# A minibinder for a HicB-like antitoxin domain

A histidine sits on a strand of the target, offering a binder both its ring and its backbone for hydrogen bonds. Nearby, a target helix presents leucine and phenylalanine among charged side chains. The target is a HicB-like antitoxin of toxin-antitoxin system domain-containing protein from unclassified Candidatus Omnitrophota, and the sequence may be one domain of it.

Target sequence: MKPKNAWYTSGMEHATVTANIPVIFMKEGDIFVCTSPALDLVSHGDSFEDAYKSFKTTLHLFVAEVTRMGTWDKVLSDCGWKKAHKKFSPPEIIGEDIQSIEIPVSV

Starting design, a 69-residue helical minibinder: PSVIKYILDKVGIEDLTLKKAMKAAREAIKELEGYPLAQRNAIQVLKIIERMHELGMEEEFREIMKEAQ

Predicted structure:
């Protein structure tokens, strides 16, 4: 197998593959939270813009660290990605739904 | 504010190092008691920064944080 380190030898002249990940936005009280289950990454902020900007930065730091470690295969596999022909596919999102639960409360 | 913004505000980009960022991230974690999802984010950022420190990624860290300003 050709190593993935080839892109370090001549600057920015190397091949990459784009993968798209979902981002979910929620609130924890008054704090905005962004999360991506595809990479188990989370961010927060005091506004939607702050949380999303923080997510992009956190993602960039994560990508830089994983790339330097050369641990992409393990990291993606641990998150449920499948590898075929040197391409990774994230877990497929096929829908969302709402379920009701009854939570006991004291009266 | 976000842990990223907290680090930038607390330390300042001109003085930013991985060690100072780790210290600021630990402070942010303590400030987020009662907000477990936000606290999880700060812990995750701390772990990434700690690994970057072990790898000697000081300049890469600074460049990424400059873009976050």
């Amino acid at each position: 197998m050709k190593p993935k380190n080839a892109w370090y030898t001549s600057g920015m002249e190397h091949a990459t593959v784009t993968a798209n990940i979902p981002v979910i936005f929620m609130k924890e009280g008054d704090i905005f939270v962004c999360t991506s289950p595809a990479l188990d990454l989370v961010s927060h902020g005091d506004s939607f813009e702050d949380a999303y900007k923080s997510f992009k930065t956190t993602l960039h730091l994560f990508v830089a660290e994983v790339t330097r470690m050369g641990t992409w295969d393990k990291v993606l596999s641990d998150c449920g990605w499948k590898k075929a022909h040197k391409k990774f596919s994230p877990p497929e999102i096929i829908g969302e739904d709402i379920q009701s639960i009854e939570i006991p409360v004291s009266v | 504010p976000s842990v990223i913004k907290y680090i930038l505000d607390k330390v300042g980009i001109e003085d930013l190092t991985l060690k100072k960022a780790m210290k600021a991230a630990r402070e942010a974690i303590k400030e987020l008691e009662g907000y477990p999802l936000a606290q999880r984010n700060a812990i995750q950022v701390l772990k990434i920064i700690e690994r970057m420190h072990e790898l000697g990624m000081e300049e890469e860290f600074r460049e990424i944080m400059k873009e976050a300003q």

All structures and binding effects described here come from computation, and none is an experimental measurement. Every swap is made in the binder, and each variant is compared with the reference, the best design up to that point.

At the start, binder helix 3 runs from the target's strand residues (E28, I31, V33 and D40 to H44) across to its helical face (L61, F62, E65, R68 and M69). Binder helix 4 lies against the target's T57, H60 and L61, and the N-terminus sits near its H44 and D50.

## The C-terminal end and the histidine strand

The first variant combines I64L and A68L in helix 4, and it scores below the starting design. Binder L64 rests on the target's H60 and L61, as the isoleucine does. Binder L68 keeps contact with the target's T57 and adds H60, but its backbone hydrogen bond moves from the target's K53 to T57. The larger side chain may displace the end of the helix, although the effects of the swaps cannot be separated. Neither is kept.

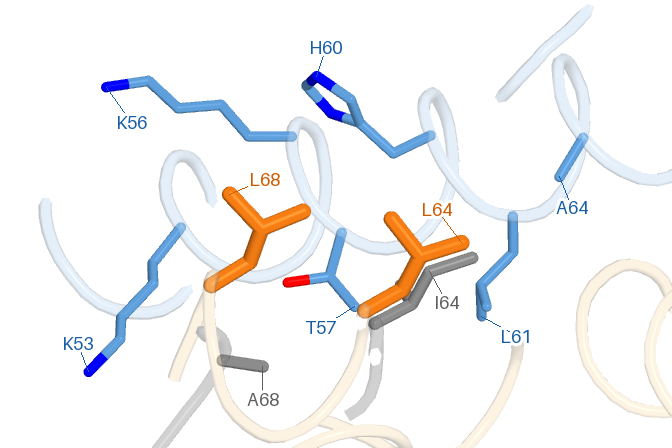
I64L and A68L near the target's K53, T57, H60 and L61, with old side chains in gray, new ones in orange and target residues in blue. Here and below, any dashes link polar atoms that lie close in one sampled model; some don't hold up in repeat predictions, and the text doesn't count them.

With N41D, in helix 3, predicted binding is stronger. The binder's asparagine lies over the target's V42, S43 and H44, hydrogen bonding to the backbone of V42 and H44 and to the histidine ring. Aspartate keeps the bonds to H44 but gives up the one to V42, as it has no amide NH₂ to donate. A carboxylate may be a better partner for the histidine, since the gain does not come from added contacts. This variant becomes the reference.

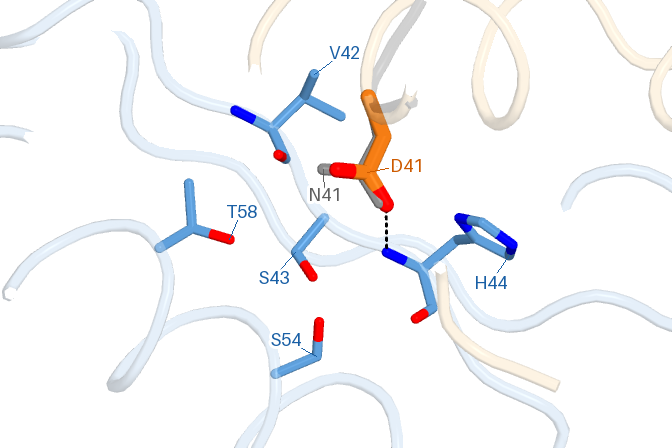
N41D beside the target's V42, S43 and H44.

M57V, in the loop between helices 3 and 4, makes predicted affinity decrease sharply. The binder's methionine stretches across the target's A64, E65 and R68, whereas valine reaches only R68. A short, branched side chain appears unable to cover this part of the target helix, and methionine stays.

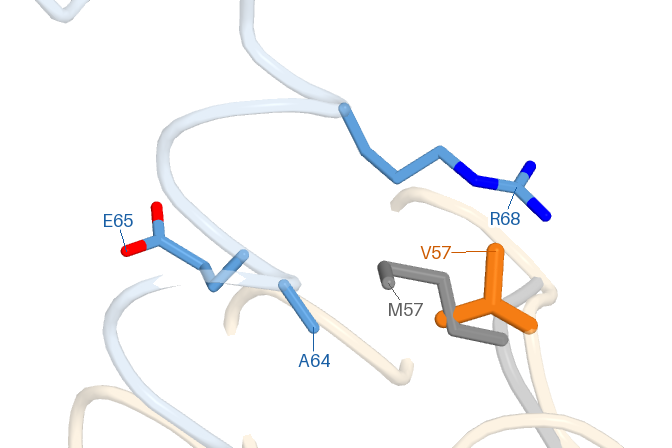
M57V with the target's A64, E65 and R68.

Pairing E60Y with M65L in helix 4 gives what is expected to be a much weaker binder. Binder E60 leans on the target's A64, while the tyrosine finds no lasting partner. Binder L65 settles against the target's L61, where methionine only grazes T57 and L61. Losing the glutamate may matter, or leucine may change how the helix sits, but these small contact changes do not explain so large a drop. Both swaps are discarded.

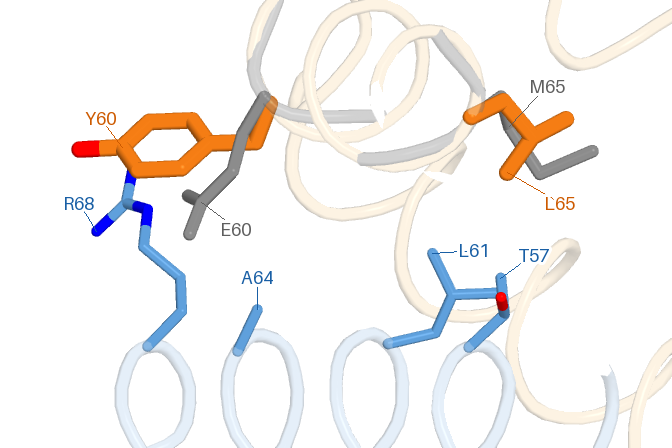
E60Y and M65L facing the target's T57, L61, A64 and R68.

## The N-terminus and the start of helix 3

P1M together with R40K scores above the reference. At the N-terminus, the backbone of binder residue 1 keeps its hydrogen bond to the target's H44 and gains one to D46, perhaps because it is no longer tied into a proline ring. In helix 3, binder K40 lies on the target's V42 as arginine does, and also forms a salt bridge with the target's D40. Either change could supply the gain, and both are carried forward.

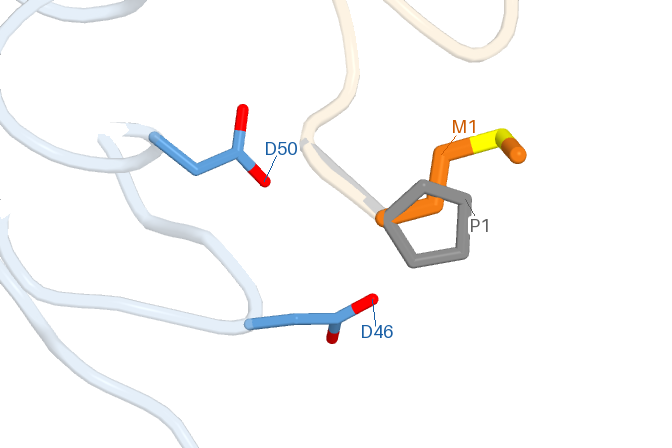
P1M near the target's D46 and D50.

Predicted binding is weaker when K40R and D41N restore the starting residues at those positions. In this model binder R40 retains the salt bridge to the target's D40. Binder N41 regains its bond to the backbone of the target's V42, and binder S2 adds a side-chain bond to the target's D50. The contacts therefore do not account for the decline. The reference keeps K40 and D41.

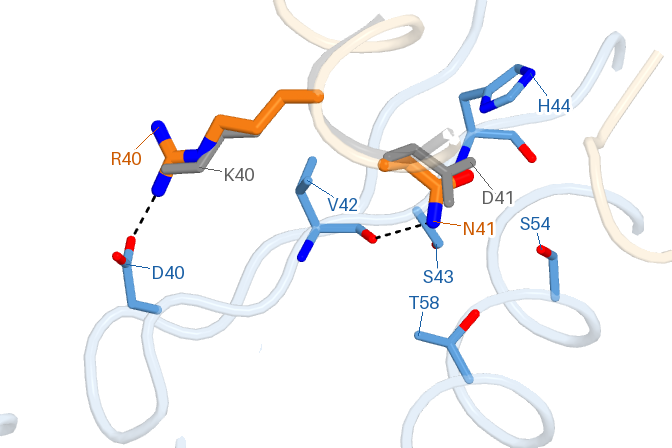
D41N and K40R along the target's D40, V42, S43 and H44.

For A24L with L37Y, predicted affinity increases. Binder position 24, in helix 2, has no stable contact with the target as either residue. At the start of helix 3, binder Y37 preserves the leucine's backbone hydrogen bond to the target's E28 and its packing against E28 and V33, and extends to the target's M26. Aromatic rings often pack well against methionine, so this wider coverage is a plausible cause, though L24 could help by stabilizing the binder's fold. The pair enters the reference.

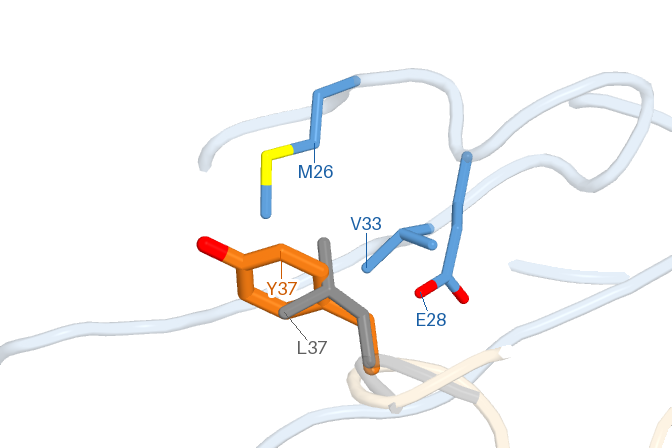
L37Y against the target's M26, E28 and V33.

Q44S, further along helix 3, is expected to be a weaker binder. The binder's glutamine hydrogen bonds to the backbone of the target's D40 and V42 while lying against L41. Serine only brushes the target's D40. It is still polar, but seems too short to reach the backbone groups that the glutamine amide satisfies. Q44 is retained.

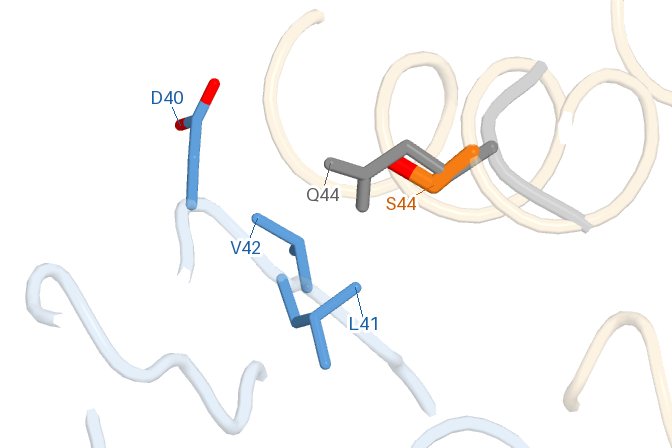
Q44S opposite the target's D40, L41 and V42.

The variant carrying M1Q and E67M scores below the reference. Binder Q1 makes the same backbone bonds to the target's H44 and D46 as methionine. In helix 4, binder M67 loses the glutamate's hydrogen bond to the target's H60 and hardly meets that residue. A bond from binder D41 to the target's S43, present in the current reference, also disappears. These lost polar contacts offer a possible explanation, without showing which swap is responsible. Neither is adopted.

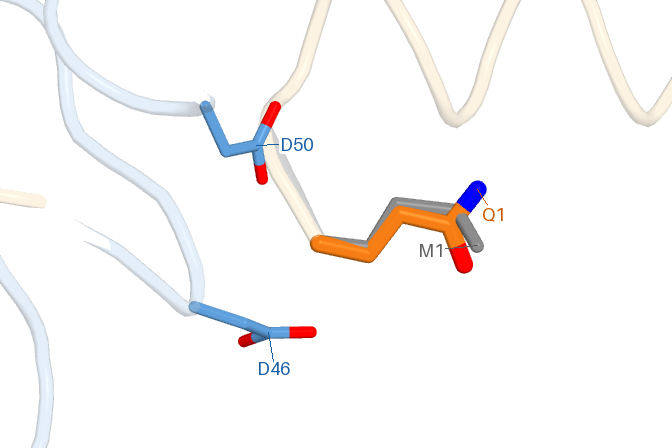
M1Q near the target's D46 and D50.

S2A, in the N-terminal loop, leaves predicted binding essentially unchanged. The backbone hydrogen bond from binder S2 to the target's D50 goes, and alanine makes only glancing contact with the target's H44, G45 and S54. Binder A38 also loses the target's I31, and binder D41 its bond to the target's S43. These contacts appear to be dispensable here, but with no gain the reference keeps serine.

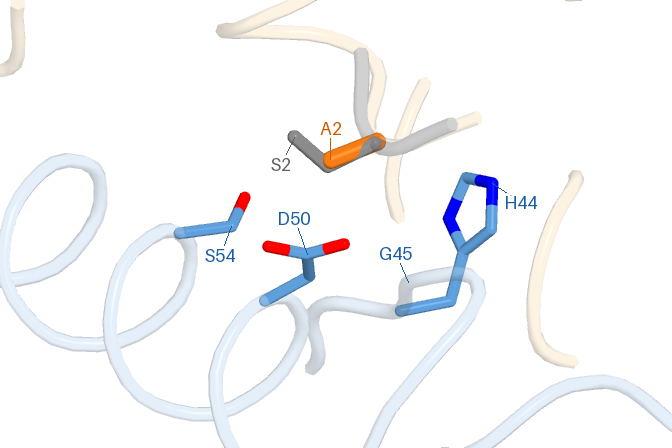
S2A among the target's H44, G45, D50 and S54.

When K40R is combined with Q69E, predicted affinity decreases. Binder R40 stays on the target's V42 but this time forms no salt bridge with the target's D40. At the C-terminus, binder E69 loses the backbone hydrogen bond to the target's K53 and scarcely touches it, despite their opposite charges. Both variants that restore arginine score below their references, which suggests a preference for lysine, although each includes another swap. The reference stands.

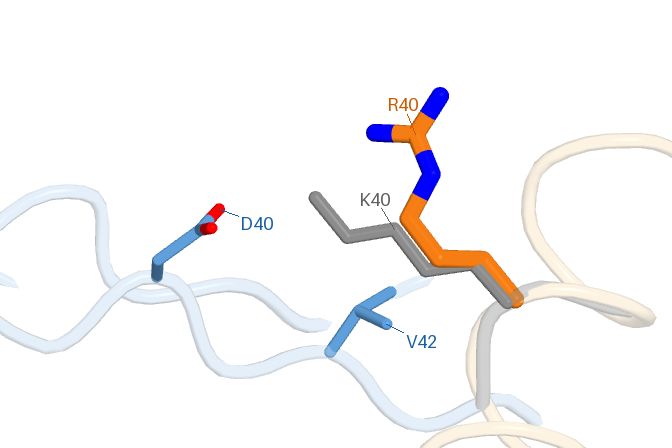
K40R beside the target's D40 and V42.

## Helix 3 and its flanking loops

A38Q and M52Y, near opposite ends of helix 3, together make predicted binding weaker. Both keep the old contacts and add to them: binder Q38 gains a side-chain hydrogen bond to the target's E28, and binder Y52 bonds to the backbone of the target's L61. Elsewhere, binder R51 picks up the target's M69, but binder S2, Y35 and L55 lose contacts with the target's D50, I31 and R68, respectively. The bulkier side chains may shift the binder enough to outweigh their local gains. Both are left out.

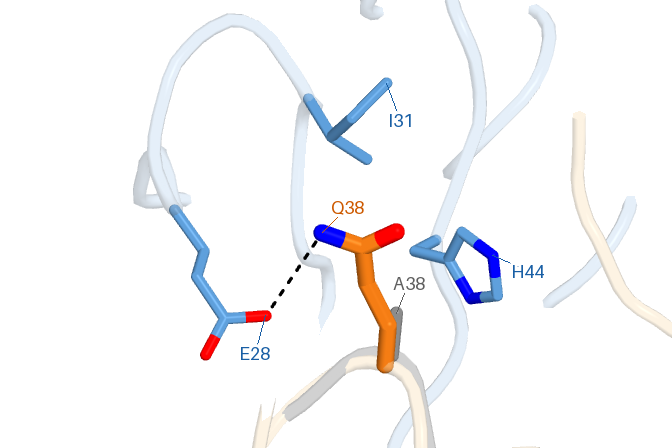
A38Q with the target's E28, I31 and H44.

D41N with H53L scores about level with the reference. Binder N41 trades the aspartate's bond to the target's S43 for one to the V42 backbone, and still bonds to H44. Binder position 53, in helix 3, has no regular target partner before or after, while binder V3 gains contact with the target's H44. The earlier advantage of aspartate may depend on context, or L53 may offset its loss. The reference is unchanged.

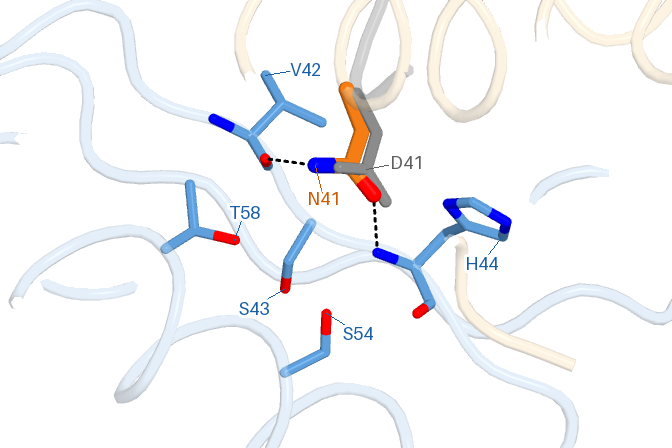
D41N over the target's V42, S43 and H44.

The combination of M1T and M57W is expected to be a far weaker binder. Binder T1 keeps the backbone bonds to the target's H44 and D46 and adds a side-chain bond to D46. Binder W57 covers the target's A64, E65 and R68 as methionine does, but binder M52 loses its packing on the target's E65, and binder L55 its packing on R68. The rigid indole may crowd these neighbours away. With the valine result, this suggests that position 57 needs both reach and a slim shape, though T1 may share the cost. Both methionines stay.

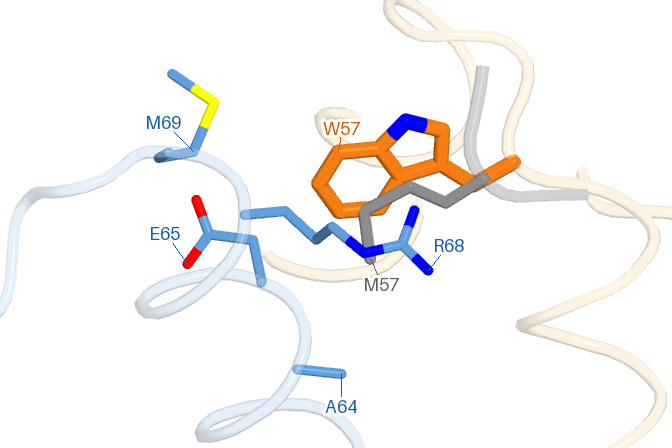
M57W against the target's A64, E65, R68 and M69.

Predicted affinity decreases steeply with Q44F and Q69K. Binder F44 makes nonpolar contacts with the target's L41, T58 and F62, but cannot hydrogen bond to the strand backbone. Binder K69 loses the backbone bond to the target's K53 and brings a like charge near it. Binder S2, A38 and D41 also lose contacts with the target's D50, I31 and S43. Covering backbone groups without bonding to them is a likely penalty, though the lysine may contribute. Neither swap is taken.

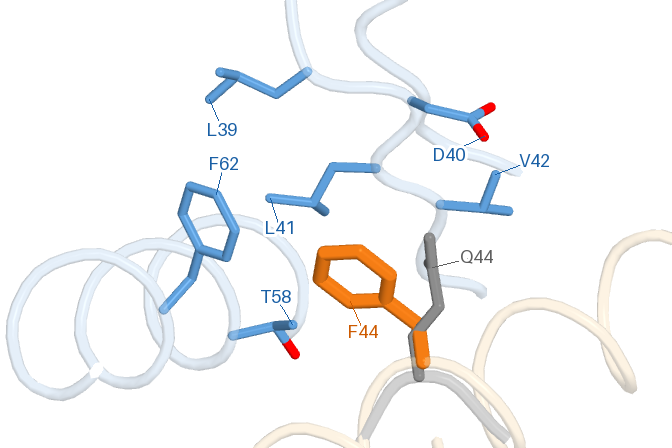
Q44F among the target's D40, L41, V42, T58 and F62.

Y35L with Q44M scores below the reference. In the loop before helix 3, binder L35 keeps the tyrosine's contact with the target's E28 but loses I31. Binder M44 lies along the target's D40, L41 and V42 without the glutamine's hydrogen bonds, and binder S2, A38 and D41 lose the same contacts as in the previous variant. Methionine has the reach that serine lacks, so length alone seems insufficient at position 44, although L35 may also be costly. Both swaps are set aside.

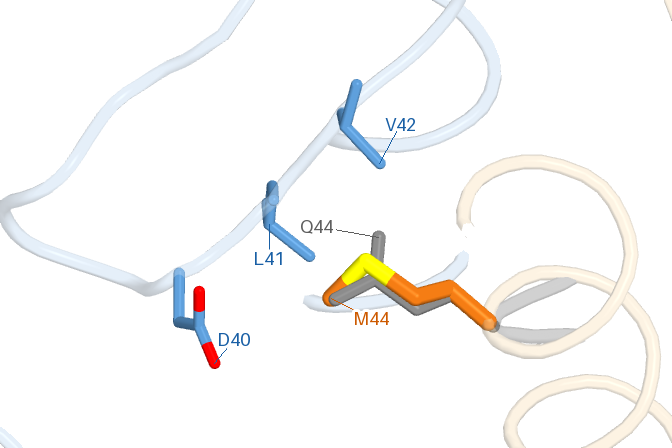
Q44M alongside the target's D40, L41 and V42.

## The whole interface

The best design overall carries P1M, A24L, L37Y, R40K and N41D. Its predicted binding is much stronger than that of the starting design, and its interface is modelled with confidence.

Final sequence: MSVIKYILDKVGIEDLTLKKAMKLAREAIKELEGYPYAQKDAIQVLKIIERMHELGMEEEFREIMKEAQ

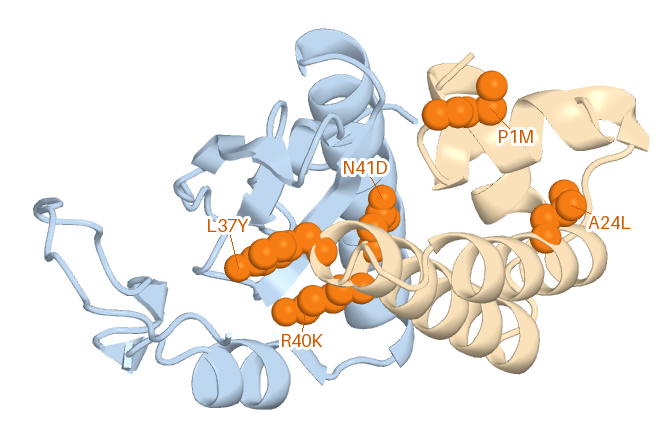
The final complex, with the target in pale blue, the binder in pale orange and side chains that differ from the start as orange spheres.

Along the target's D40 to H44 strand, the predictions favor polar side chains that reach the backbone. Glutamine at binder position 44 is the clearest case, as every variant that shortens it or makes it nonpolar scores lower. Binder position 41 suits a short hydrogen-bonding residue facing the target's H44, with a context-dependent edge for aspartate. Lysine at binder position 40, tyrosine at 37 over the target's M26 and V33, and methionine at 1 are also favored, though each arrives with a partner swap.

On the target's helical face, the predictions favor a long, flexible, nonpolar side chain at binder position 57, spanning the target's A64, E65 and R68. Binder I48, M52, F61 and I64 cover the target's L61, and binder R51 pairs with the target's E65, though none of these is tested alone. The models argue against a short side chain at binder position 57 and, less directly, against added bulk at 38, 52, 57, 60 or 68 and against replacing binder E67 or Q69. Above all, they favor keeping the hydrogen bonds to the target's strand over exchanging them for more nonpolar contact.